# Mutating an antibody against a Cyprinidae pyrin domain-containing protein

The target is a pyrin domain-containing protein from Cyprinidae: MASVKRLLYDTLDDLEEGKLKRFKSFLREDGPIPASVLGKADATDTVDQMLDCLGPESAVKITLDILKKMNQNQLAKCLEDKHTEVVLSFGSEKKHTEGNPVADIGLRLPLYS

The starting antibody Fv, with its heavy and light chains each numbered sequentially, is: VH: QVQLVQSGAEVKKPGSSVKVSCKASGGSFRSRRSSWVRQAPGQGLEWMGGIFLNRRSTNYAQKFQGRVTITADESTSTAYMELSSLRSEDTAVYYCARTLKGVSGFAFWGQGTLVTVSS VL: DIVMTQSPDSLAVSLGERATINCKSSQSLRRPYSGLNFLAWYQQKPGQPPKLLIYWVDDRASGVPDRFSGSGSGTDFTLTISSLQAEDVAVYYCQQYYSKRATFGQGTKVEIK

Co-folded model of the target and the binder:
């Protein structure tokens, strides 16, 4: 199963450098992440900080909100649609063999069931 | 379907430069990174550098820093790699490769361009 | 730069038998907050460009047969071919994309015994 975390990396990688700077600016104002941590963060680091501070589901929600505020509506729609697909796929795979991941990270998503 | 078509083989003298092109054609293209990988005869793969197409941000392997320049022209869907101050050990097949959105890894590869450096 | 070391350098396996290739990185490829490992595997047949087999350690690329699987975390990774076929004769490379400066392992040649 594709993880929510992979979607976040993919989404922030689509931002241009100037737009990443704007994204981080909204994140400093509206999010729980310290400004000192975000200052030097690239897209990958920014995802890591959102996951650390919020967990995967809250990180998706705040990312969608910020993208909409930035008029990145196509990217927000794409993320929203893919996230819905992941959630439905995970729910329907109750007895599946593998889907994901990866080592446990603090916010627990079951590997199945 | 995306295809990557590279420019033809070249024979170069030591001290000169070579510029290899890589044109993407076919289908909708969503690659974020275009990279160059070379392979000397009988040897393994060696990553040289890459460019994020959306950001025009480049990264080069330390070994090639100062000798390699990677550029892209989005209007023609073409990436370029220029290697200067050529030496005989630069004789290799040069591949372009691209990522696909949602796939972390080089999902598309060009056919390769043989560059031979000889006196 | 992150050094990727494969073992063995070459491997001879009978048709239908299991082939196992190991890859070790000089530093962890795992991002602590996502838990994801930034590792891919490629197959290269003689006279051909490389072909992506696996990314994110264990996600098979489109069209890659089920007999190819990946595992591992941190610094130690494994590519397994569960039942070697004649068309699997190739050189196999691991590759990290944890760093902006990607690196490949030296390659493992797989032959039929």
């Amino acid at each position: 199963m594709a993880s929510v975390k992979r979607l976040l990396y993919d989404t922030l990688d689509d931002l241009e450098e100037g737009k990443l700077k704007r994204f981080k600016s909204f994140l400093r104002e509206d999010g729980p992440i310290p400004a000192s941590v975000l200052g030097k963060a690239d897209a990958t680091d920014t995802v890591d900080q959102m996951l650390d501070c919020l967990g995967p589901e809250s990180a998706v929600k705040i990312t969608l909100d910020i993208l909409k505020k930035m008029n990145q509506n196509q990217l927000a729609k794409c993320l929203e649609d893919k996230h819905t697909e992941v959630v439905l796929s995970f729910g329907s795979e109750k007895k599946h063999t593998e889907g994901n991941p990866v080592a446990d990270i603090g916010l627990r998503l079951p590997l199945y069931s | 379907q995306v295809q990557l078509v590279q420019s033809g083989a070249e024979v170069k003298k030591p001290g000169s430069s070579v510029k290899v092109s890589c044109k993407a054609s076919g289908g909708s293209f969503r690659s974020r990174r275009s990279s160059w990988v070379r392979q000397a005869p009988g040897q393994g793969l060696e990553w040289m550098g890459g460019i994020f197409l959306n950001r025009r941000s480049t990264n080069y392997a330390q070994k090639f820093q100062g000798r390699v320049t990677i550029t892209a022209d989005e209007s023609t869907s073409t990436a370029y790699m220029e290697l200067s101050s050529l030496r005989s050990e630069d004789t290799a097949v040069y591949y372009c490769a691209r990522t696909l959105k949602g796939v972390s890894g080089f999902a598309f590869w060009g056919q390769g361009t043989l560059v031979t450096v000889s006196s | 730069d992150i050094v990727m070391t494969q073992s063995p350098d070459s491997l001879a396996v009978s048709l239908g038998e299991r082939a196992t290739i190991n890859c070790k990185s000089s530093q962890s490829l795992r991002r602590p907050y996502s838990g994801l490992n930034f590792l891919a595997w490629y197959q290269q047949k003689p006279g051909q460009p490389p072909k992506l087999l696996i990314y994110w350690v264990d996600d098979r690329a489109s069209g890659v047969p089920d007999r190819f699987s990946g595992s591992g975390s941190g610094t130690d990774f494994t590519l397994t071919i569960s039942s070697l076929q004649a068309e699997d004769v190739a050189v196999y490379y691991c590759q990290q994309y944890y760093s902006k400066r990607a690196t490949f392992g030296q390659g493992t040649k797989v032959e039929i015994k």

All structures here are computed, as is every judgment of whether a mutation helps or hurts binding; nothing is measured.

## Candidate 1: heavy S28D + light L36E

The heavy S28D + light L36E variant should bind more tightly than its parent, the starting design. In CDR-L1, light L36 rests against K5, R6 and Y9 on a target helix. Glutamate keeps that packing and adds a salt bridge to R6, while light W56 gains a hydrogen bond from its backbone to the same arginine. Heavy position 28, in CDR-H1, makes no lasting contact as either residue.

An acid beside a basic patch is the likelier source of the gain, though the mutations are not tested separately. Both carry forward into the new parent.

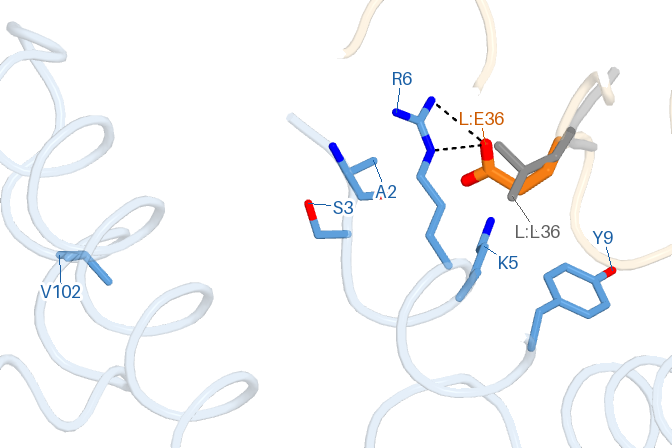
Light L36E near target K5, R6 and Y9, with the old side chain gray, the new one orange and target residues blue. Here and below, any dashes link polar atoms that lie close in one sampled model; a bond that most other predictions lack is treated as absent in the text.

## Candidate 2: light R31K + light E36G

The predicted effect of light R31K + light E36G on binding is strongly unfavorable. In the parent's CDR-L1, light R31 lies against target T44 and forms salt bridges with D45 and D48, while light E36 pairs with target R6. Lysine keeps the charge but lacks arginine's broad guanidinium group, and glycine removes a side chain entirely. The variant has no reliable docked structure, and either loss could be responsible. The parent stays.

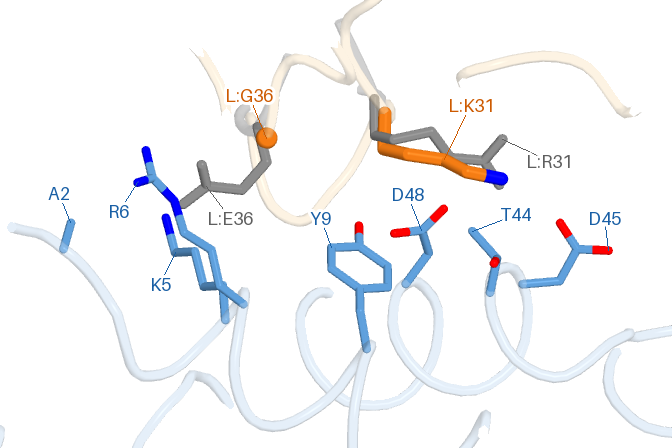
Light R31K + light E36G overlaid on the parent's pose, near target K5, R6, Y9, T44, D45 and D48.

## Candidate 3: heavy N54K

For heavy N54K, the computed verdict is stabilizing for binding. In CDR-H2, the asparagine hydrogen-bonds to the backbone of target D13 and D14, touches E16, and makes a backbone-to-backbone bond with E17. Lysine keeps all but the D13 bond, and adds packing and a salt bridge with D14. A long, positive side chain appears to suit this acidic helix end.

The neighbors adjust too. Heavy R55 picks up the target D13 backbone, the heavy V103 backbone bonds to target D10, and light F38 reaches target T44, although heavy R32 loses its salt bridge to D14. This candidate becomes the parent.

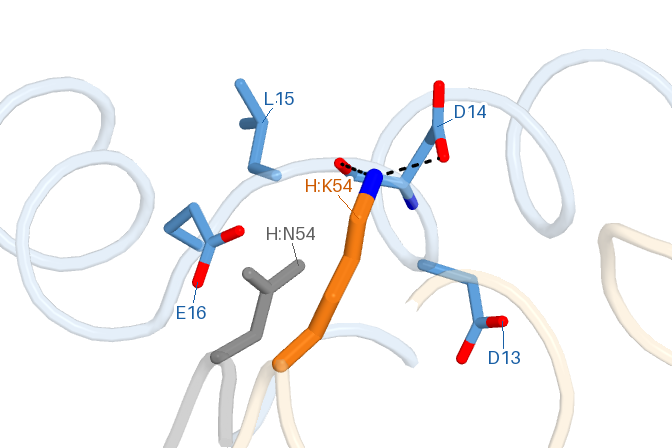
Heavy N54K beside target D13, D14, L15 and E16.

## Candidate 4: heavy G102E

The heavy G102E variant should bind far less tightly than the parent. This CDR-H3 glycine only grazes target D10 and D13. Glutamate presses against D10, D13 and D14, bringing its negative charge close to D10 and D14. Repulsion probably outweighs the extra contact, and crowding may add to the cost. Glycine is kept.

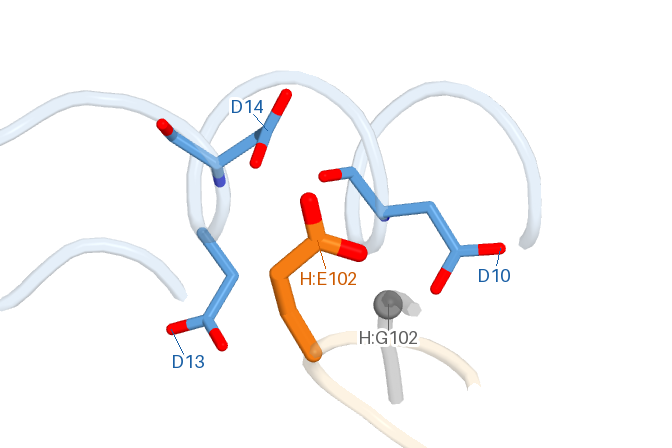
Heavy G102E facing target D10, D13 and D14.

## Candidate 5: light E36L + light D59E

The modelled effect of light E36L + light D59E is a large loss of binding. The restored leucine still sits against target K5, R6 and Y9, but cannot form a salt bridge. In CDR-L2, light position 59 trades a hydrogen bond to the target M1 backbone for a salt bridge with R6, and light W56 loses its backbone bond to R6.

Supplying the acid from another position does not seem to compensate, though the mutations' separate costs are unknown. Neither is kept.

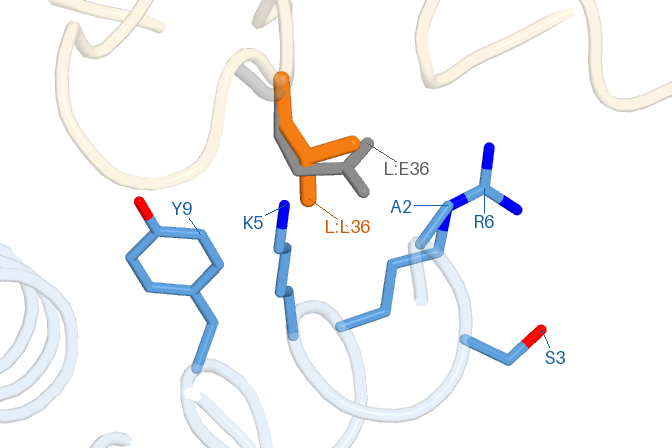
Light E36L near target K5, R6 and Y9.

## Candidate 6: light F38H

Light F38H is predicted to destabilize binding. The CDR-L1 phenylalanine nestles against target Y9 and T44, whereas histidine holds no consistent contact. Its smaller, more polar ring is probably a poorer match for the tyrosine ring and threonine methyl group. Phenylalanine stays.

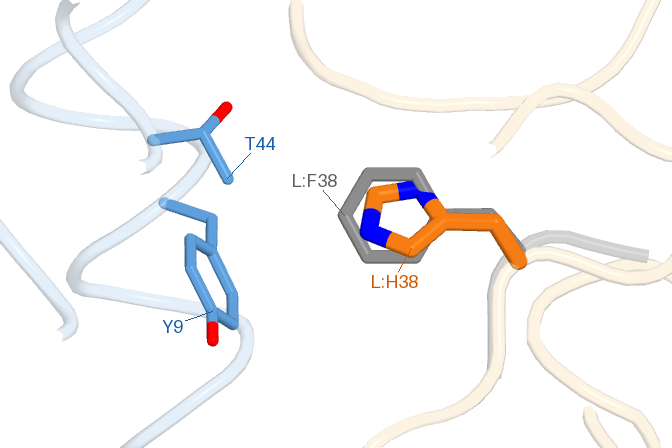
Light F38H beside target Y9 and T44.

## Candidate 7: heavy R30Y

With heavy R30Y, the antibody should bind much more weakly than the parent. The CDR-H1 arginine forms a salt bridge with E16 in a target loop, and the uncharged tyrosine finds no stable partner. Heavy V103 also loses its hold on target Y9, D10 and D13.

Heavy R32 regains its bridge to target D14 and heavy R55 settles against target E17, but these are evidently not enough. The E16 pairing may help position the other heavy loops. The parent is unchanged.

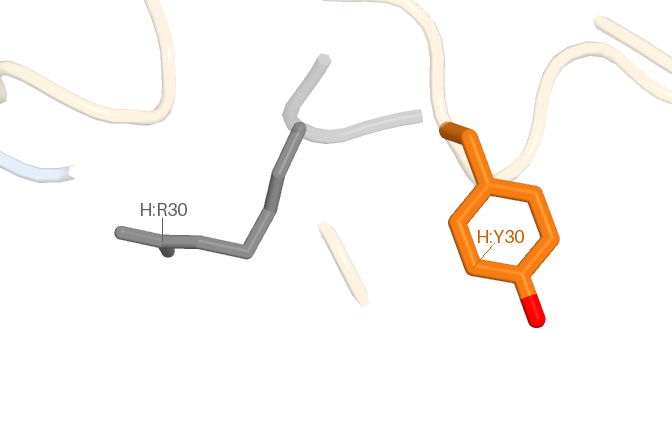
Heavy R30Y with the old binder overlaid on the new pose and no target residue close enough to draw.

## Candidate 8: heavy K54N + heavy K101S

The computed effect of heavy K54N + heavy K101S on binding is unfavorable. Both lysines form salt bridges with target D14. Asparagine at 54 falls back on hydrogen bonds to the target backbone, and serine at 101, in CDR-H3, offers D14 a neutral hydrogen bond. Heavy S104 gains a bond to target D10, but heavy V103 loses its contacts with Y9 and D10, and heavy R55 its bond to the D13 backbone.

Candidate 3 already favors lysine at 54, so that reversal alone might explain the drop. Both lysines remain.

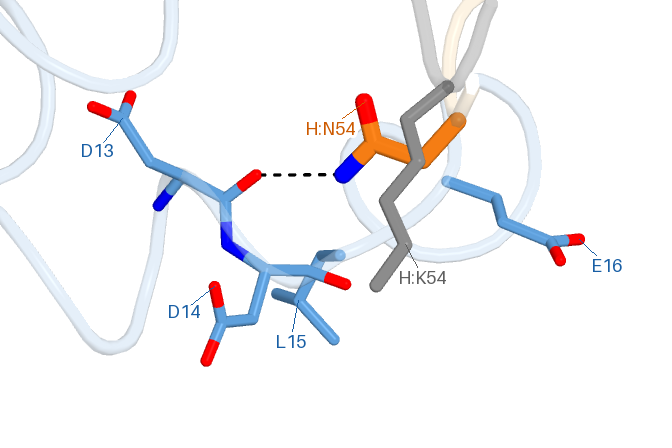
Heavy K54N beside target D13, D14, L15 and E16.

## Candidate 9: light S34Y

For light S34Y, the prediction is strongly destabilizing for binding. The small CDR-L1 serine tucks against target K5 and Y9 and hydrogen-bonds to Y9. Tyrosine keeps the bond from its backbone to K5, but lies against target L51, G55 and P56 instead.

Light E36 gains a salt bridge with target K5, yet light R31 loses its packing on target T44 and light Y33 its packing on target D48. The ring seems too large for serine's niche, disturbing the loop around it. Serine is retained.

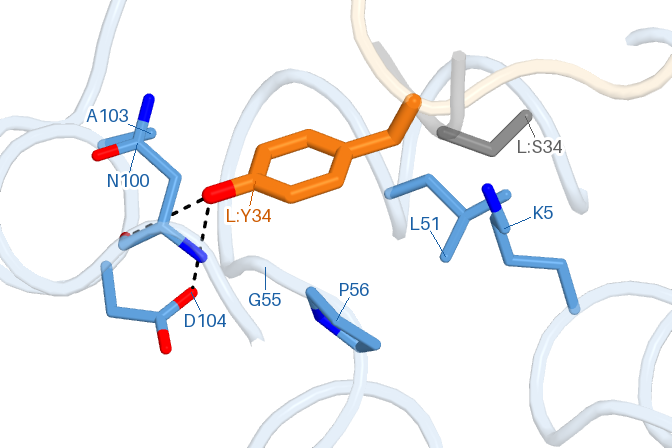
Light S34Y with target K5, L51, G55 and P56.

## Candidate 10: light E36D

The light E36D variant is expected to bind far less tightly than the parent. Aspartate preserves the salt bridge to target R6 and the contact with Y9, but no longer packs along K5 and R6. Light F38 also slips off target T44. Charge alone appears insufficient here: glutamate's extra methylene probably lets it lie along the helix while pairing with the arginine. Glutamate stays.

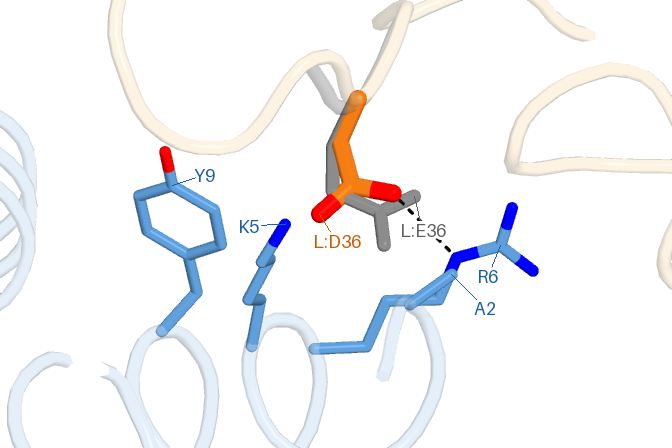
Light E36D near target K5, R6 and Y9, with the old binder overlaid on the new pose.

## Candidate 11: heavy R55L + light D58W

The predicted effect of heavy R55L + light D58W on binding is very unfavorable. Heavy R55, in CDR-H2, hydrogen-bonds to the backbone of target L12, D13 and L15 and forms a salt bridge with E17. That suits an arginine, since helix ends expose carbonyl oxygens. Light D58, in CDR-L2, pairs with target R6.

The hydrophobic replacements cannot reproduce these interactions, and no dependable binding geometry emerges. The cost cannot be assigned to either one, and both are dropped.

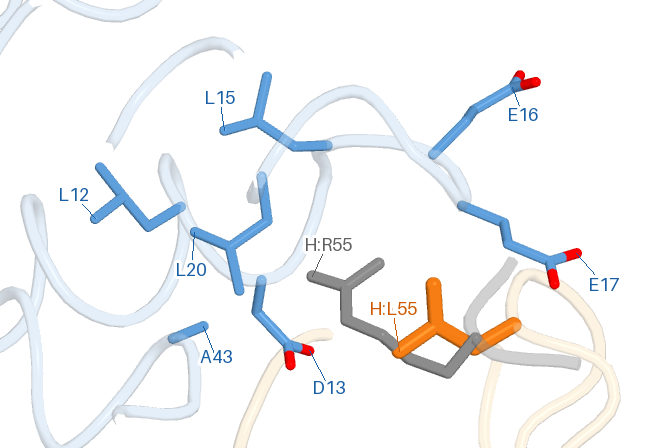
Heavy R55L near target L12, D13, L15 and E17.

## Candidate 12: heavy R30I + heavy G102N

Heavy R30I + heavy G102N is computed to destabilize binding severely. Isoleucine gives up the salt bridge to target E16 and contacts nothing consistently. Asparagine at 102 pushes against target D10, D13 and D14, as glutamate did, but without the charge.

Crowding at 102 is possible, but heavy R30Y suggests that losing the arginine could be enough by itself. The parent stands.

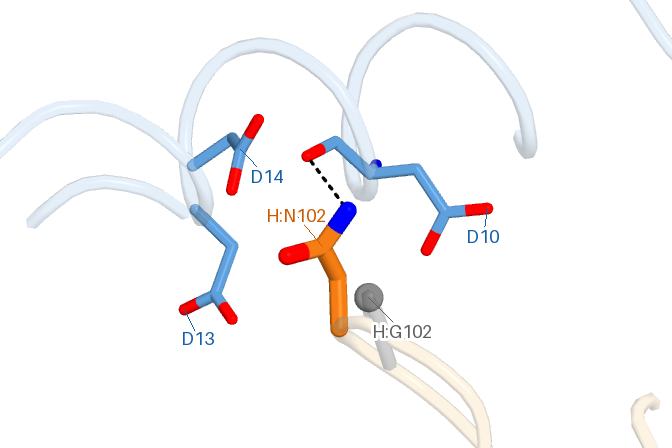
Heavy G102N facing target D10, D13 and D14.

## Candidate 13: heavy R30D + heavy V103H

The heavy R30D + heavy V103H variant should bind far more weakly than the parent. Aspartate reverses the charge that paired with target E16 and makes no lasting contact. In CDR-H3, valine rests on target Y9 and D13 and bonds to D10 through its backbone, while histidine merely brushes D10 and K82.

The antibody shifts on the target. Heavy K54 leaves target D14 for a salt bridge with E16, heavy R55 leans on target E17, and the heavy G102 backbone bonds to target K82. Either mutation could drive this rearrangement, and neither carries forward.

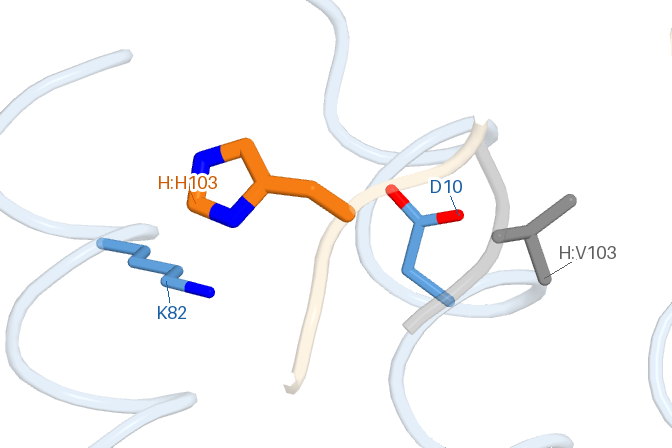
Heavy V103H near target D10 and K82, with the old binder overlaid on the new pose.

## Candidate 14: light E36W

The modelled effect of light E36W on binding is sharply unfavorable. Glutamate fits against target K5, R6 and Y9 and pairs with R6; with tryptophan, the complex has no trustworthy predicted arrangement. The rigid indole lacks the charge and is probably too bulky for this spot. The mutation is discarded.

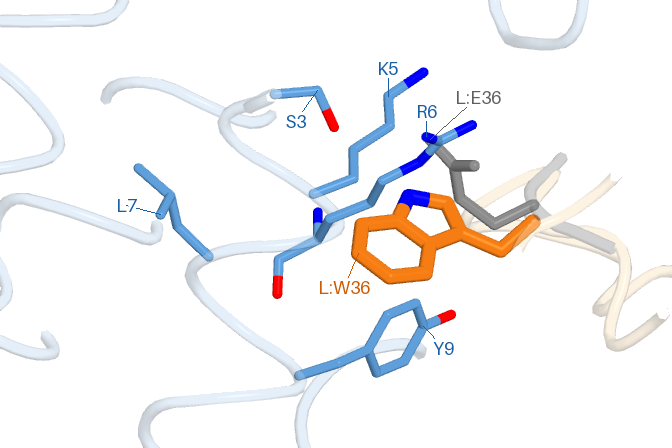
Light E36W overlaid on the parent's pose, near target K5, R6 and Y9.

## Candidate 15: heavy V103A + light P32R

For heavy V103A + light P32R, the computed verdict is weaker binding. Alanine only skims target D10 and D13, losing valine's packing on Y9 and its backbone bond to D10. Light position 32, in CDR-L1, stays clear of the target as either residue, and heavy R55 gains contact with target E17.

The lost valine contacts are the visible explanation, but replacing a proline could also loosen its loop. The parent is kept.

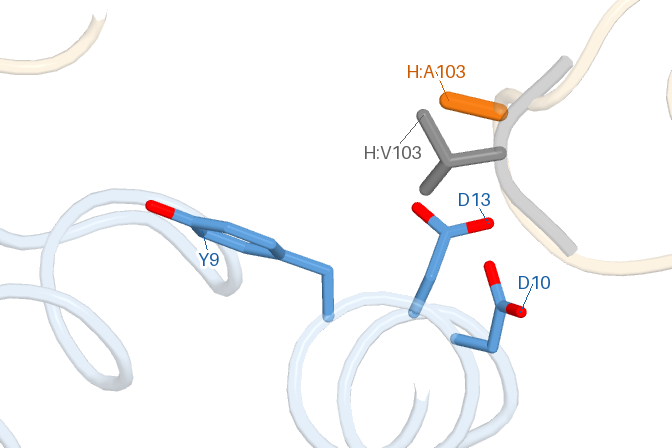
Heavy V103A beside target Y9, D10 and D13.

## Candidate 16: light D58E

The light D58E variant should bind less tightly than the parent. Both acids form a salt bridge with target R6 from CDR-L2, so the contacts do not explain the difference. Aspartate stays.

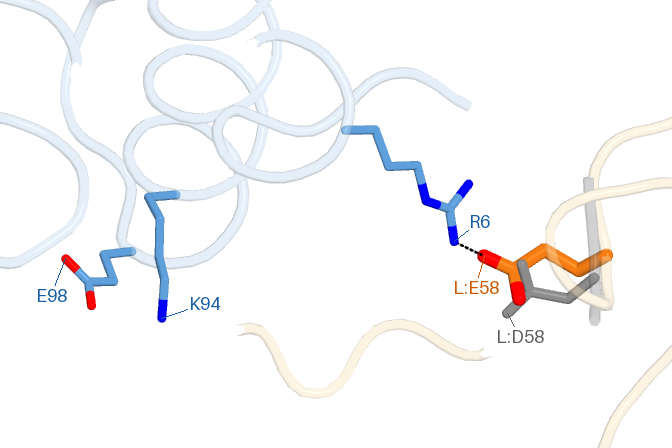
Light D58E with target R6, K94 and E98.

## Candidate 17: light F38A

The predicted effect of light F38A on binding is strongly unfavorable. Alanine removes the ring that lies against target Y9 and T44, and the variant yields no convincing bound structure. Together with the milder loss for histidine, this suggests that the position needs a large, nonpolar side chain. Phenylalanine is retained.

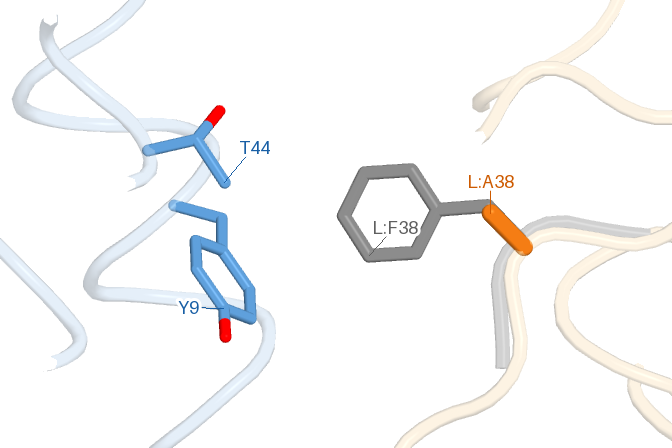
Light F38A overlaid on the parent's pose, beside target Y9 and T44.

## The overall best design

Candidate 3 is the best design, carrying heavy S28D + heavy N54K + light L36E. It is predicted to bind far better than the starting antibody, and its interface is modelled with confidence.

Its sequence is: VH: QVQLVQSGAEVKKPGSSVKVSCKASGGDFRSRRSSWVRQAPGQGLEWMGGIFLKRRSTNYAQKFQGRVTITADESTSTAYMELSSLRSEDTAVYYCARTLKGVSGFAFWGQGTLVTVSS VL: DIVMTQSPDSLAVSLGERATINCKSSQSLRRPYSGENFLAWYQQKPGQPPKLLIYWVDDRASGVPDRFSGSGSGTDFTLTISSLQAEDVAVYYCQQYYSKRATFGQGTKVEIK

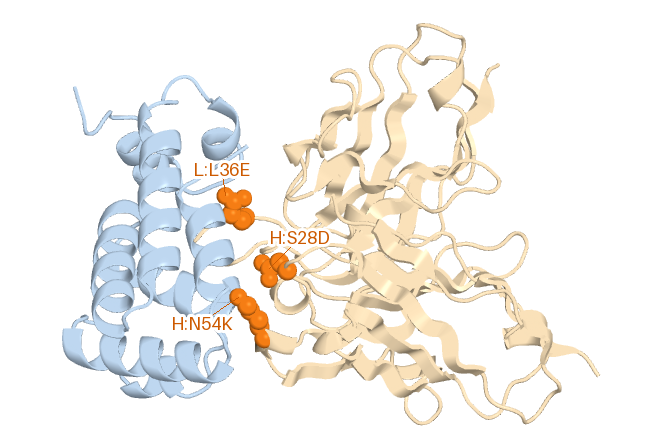
The final complex, with the target pale blue, the binder pale orange and the side chains that differ from the start as orange spheres.

## What this target wants from a binder

The predictions favor positive side chains facing the target's acidic stretch of D13, D14, E16 and E17. Heavy R30 pairs with E16, heavy R33 with D13, and heavy K54 and K101 with D14, while heavy R55 binds E17 and the backbone at the helix end. The evidence from single mutations is clearest for heavy R30 and K54. On the light chain, R31 serves target D45 and D48.

Around target R6, the predictions favor acids of a particular length: glutamate at light 36 and aspartate at light 58. Target Y9 is best matched by close packing from light F38, light W56 and heavy V103, with a small hydrogen-bonding serine at light 34.

The changes they disfavor are an acid in place of heavy G102, bulky aromatics at light 34 or 36, a smaller or more polar residue at light 38, and loss of the arginine at heavy 30. Even swaps that preserve a salt bridge can weaken predicted binding, so a side chain needs to match this surface in size as well as charge.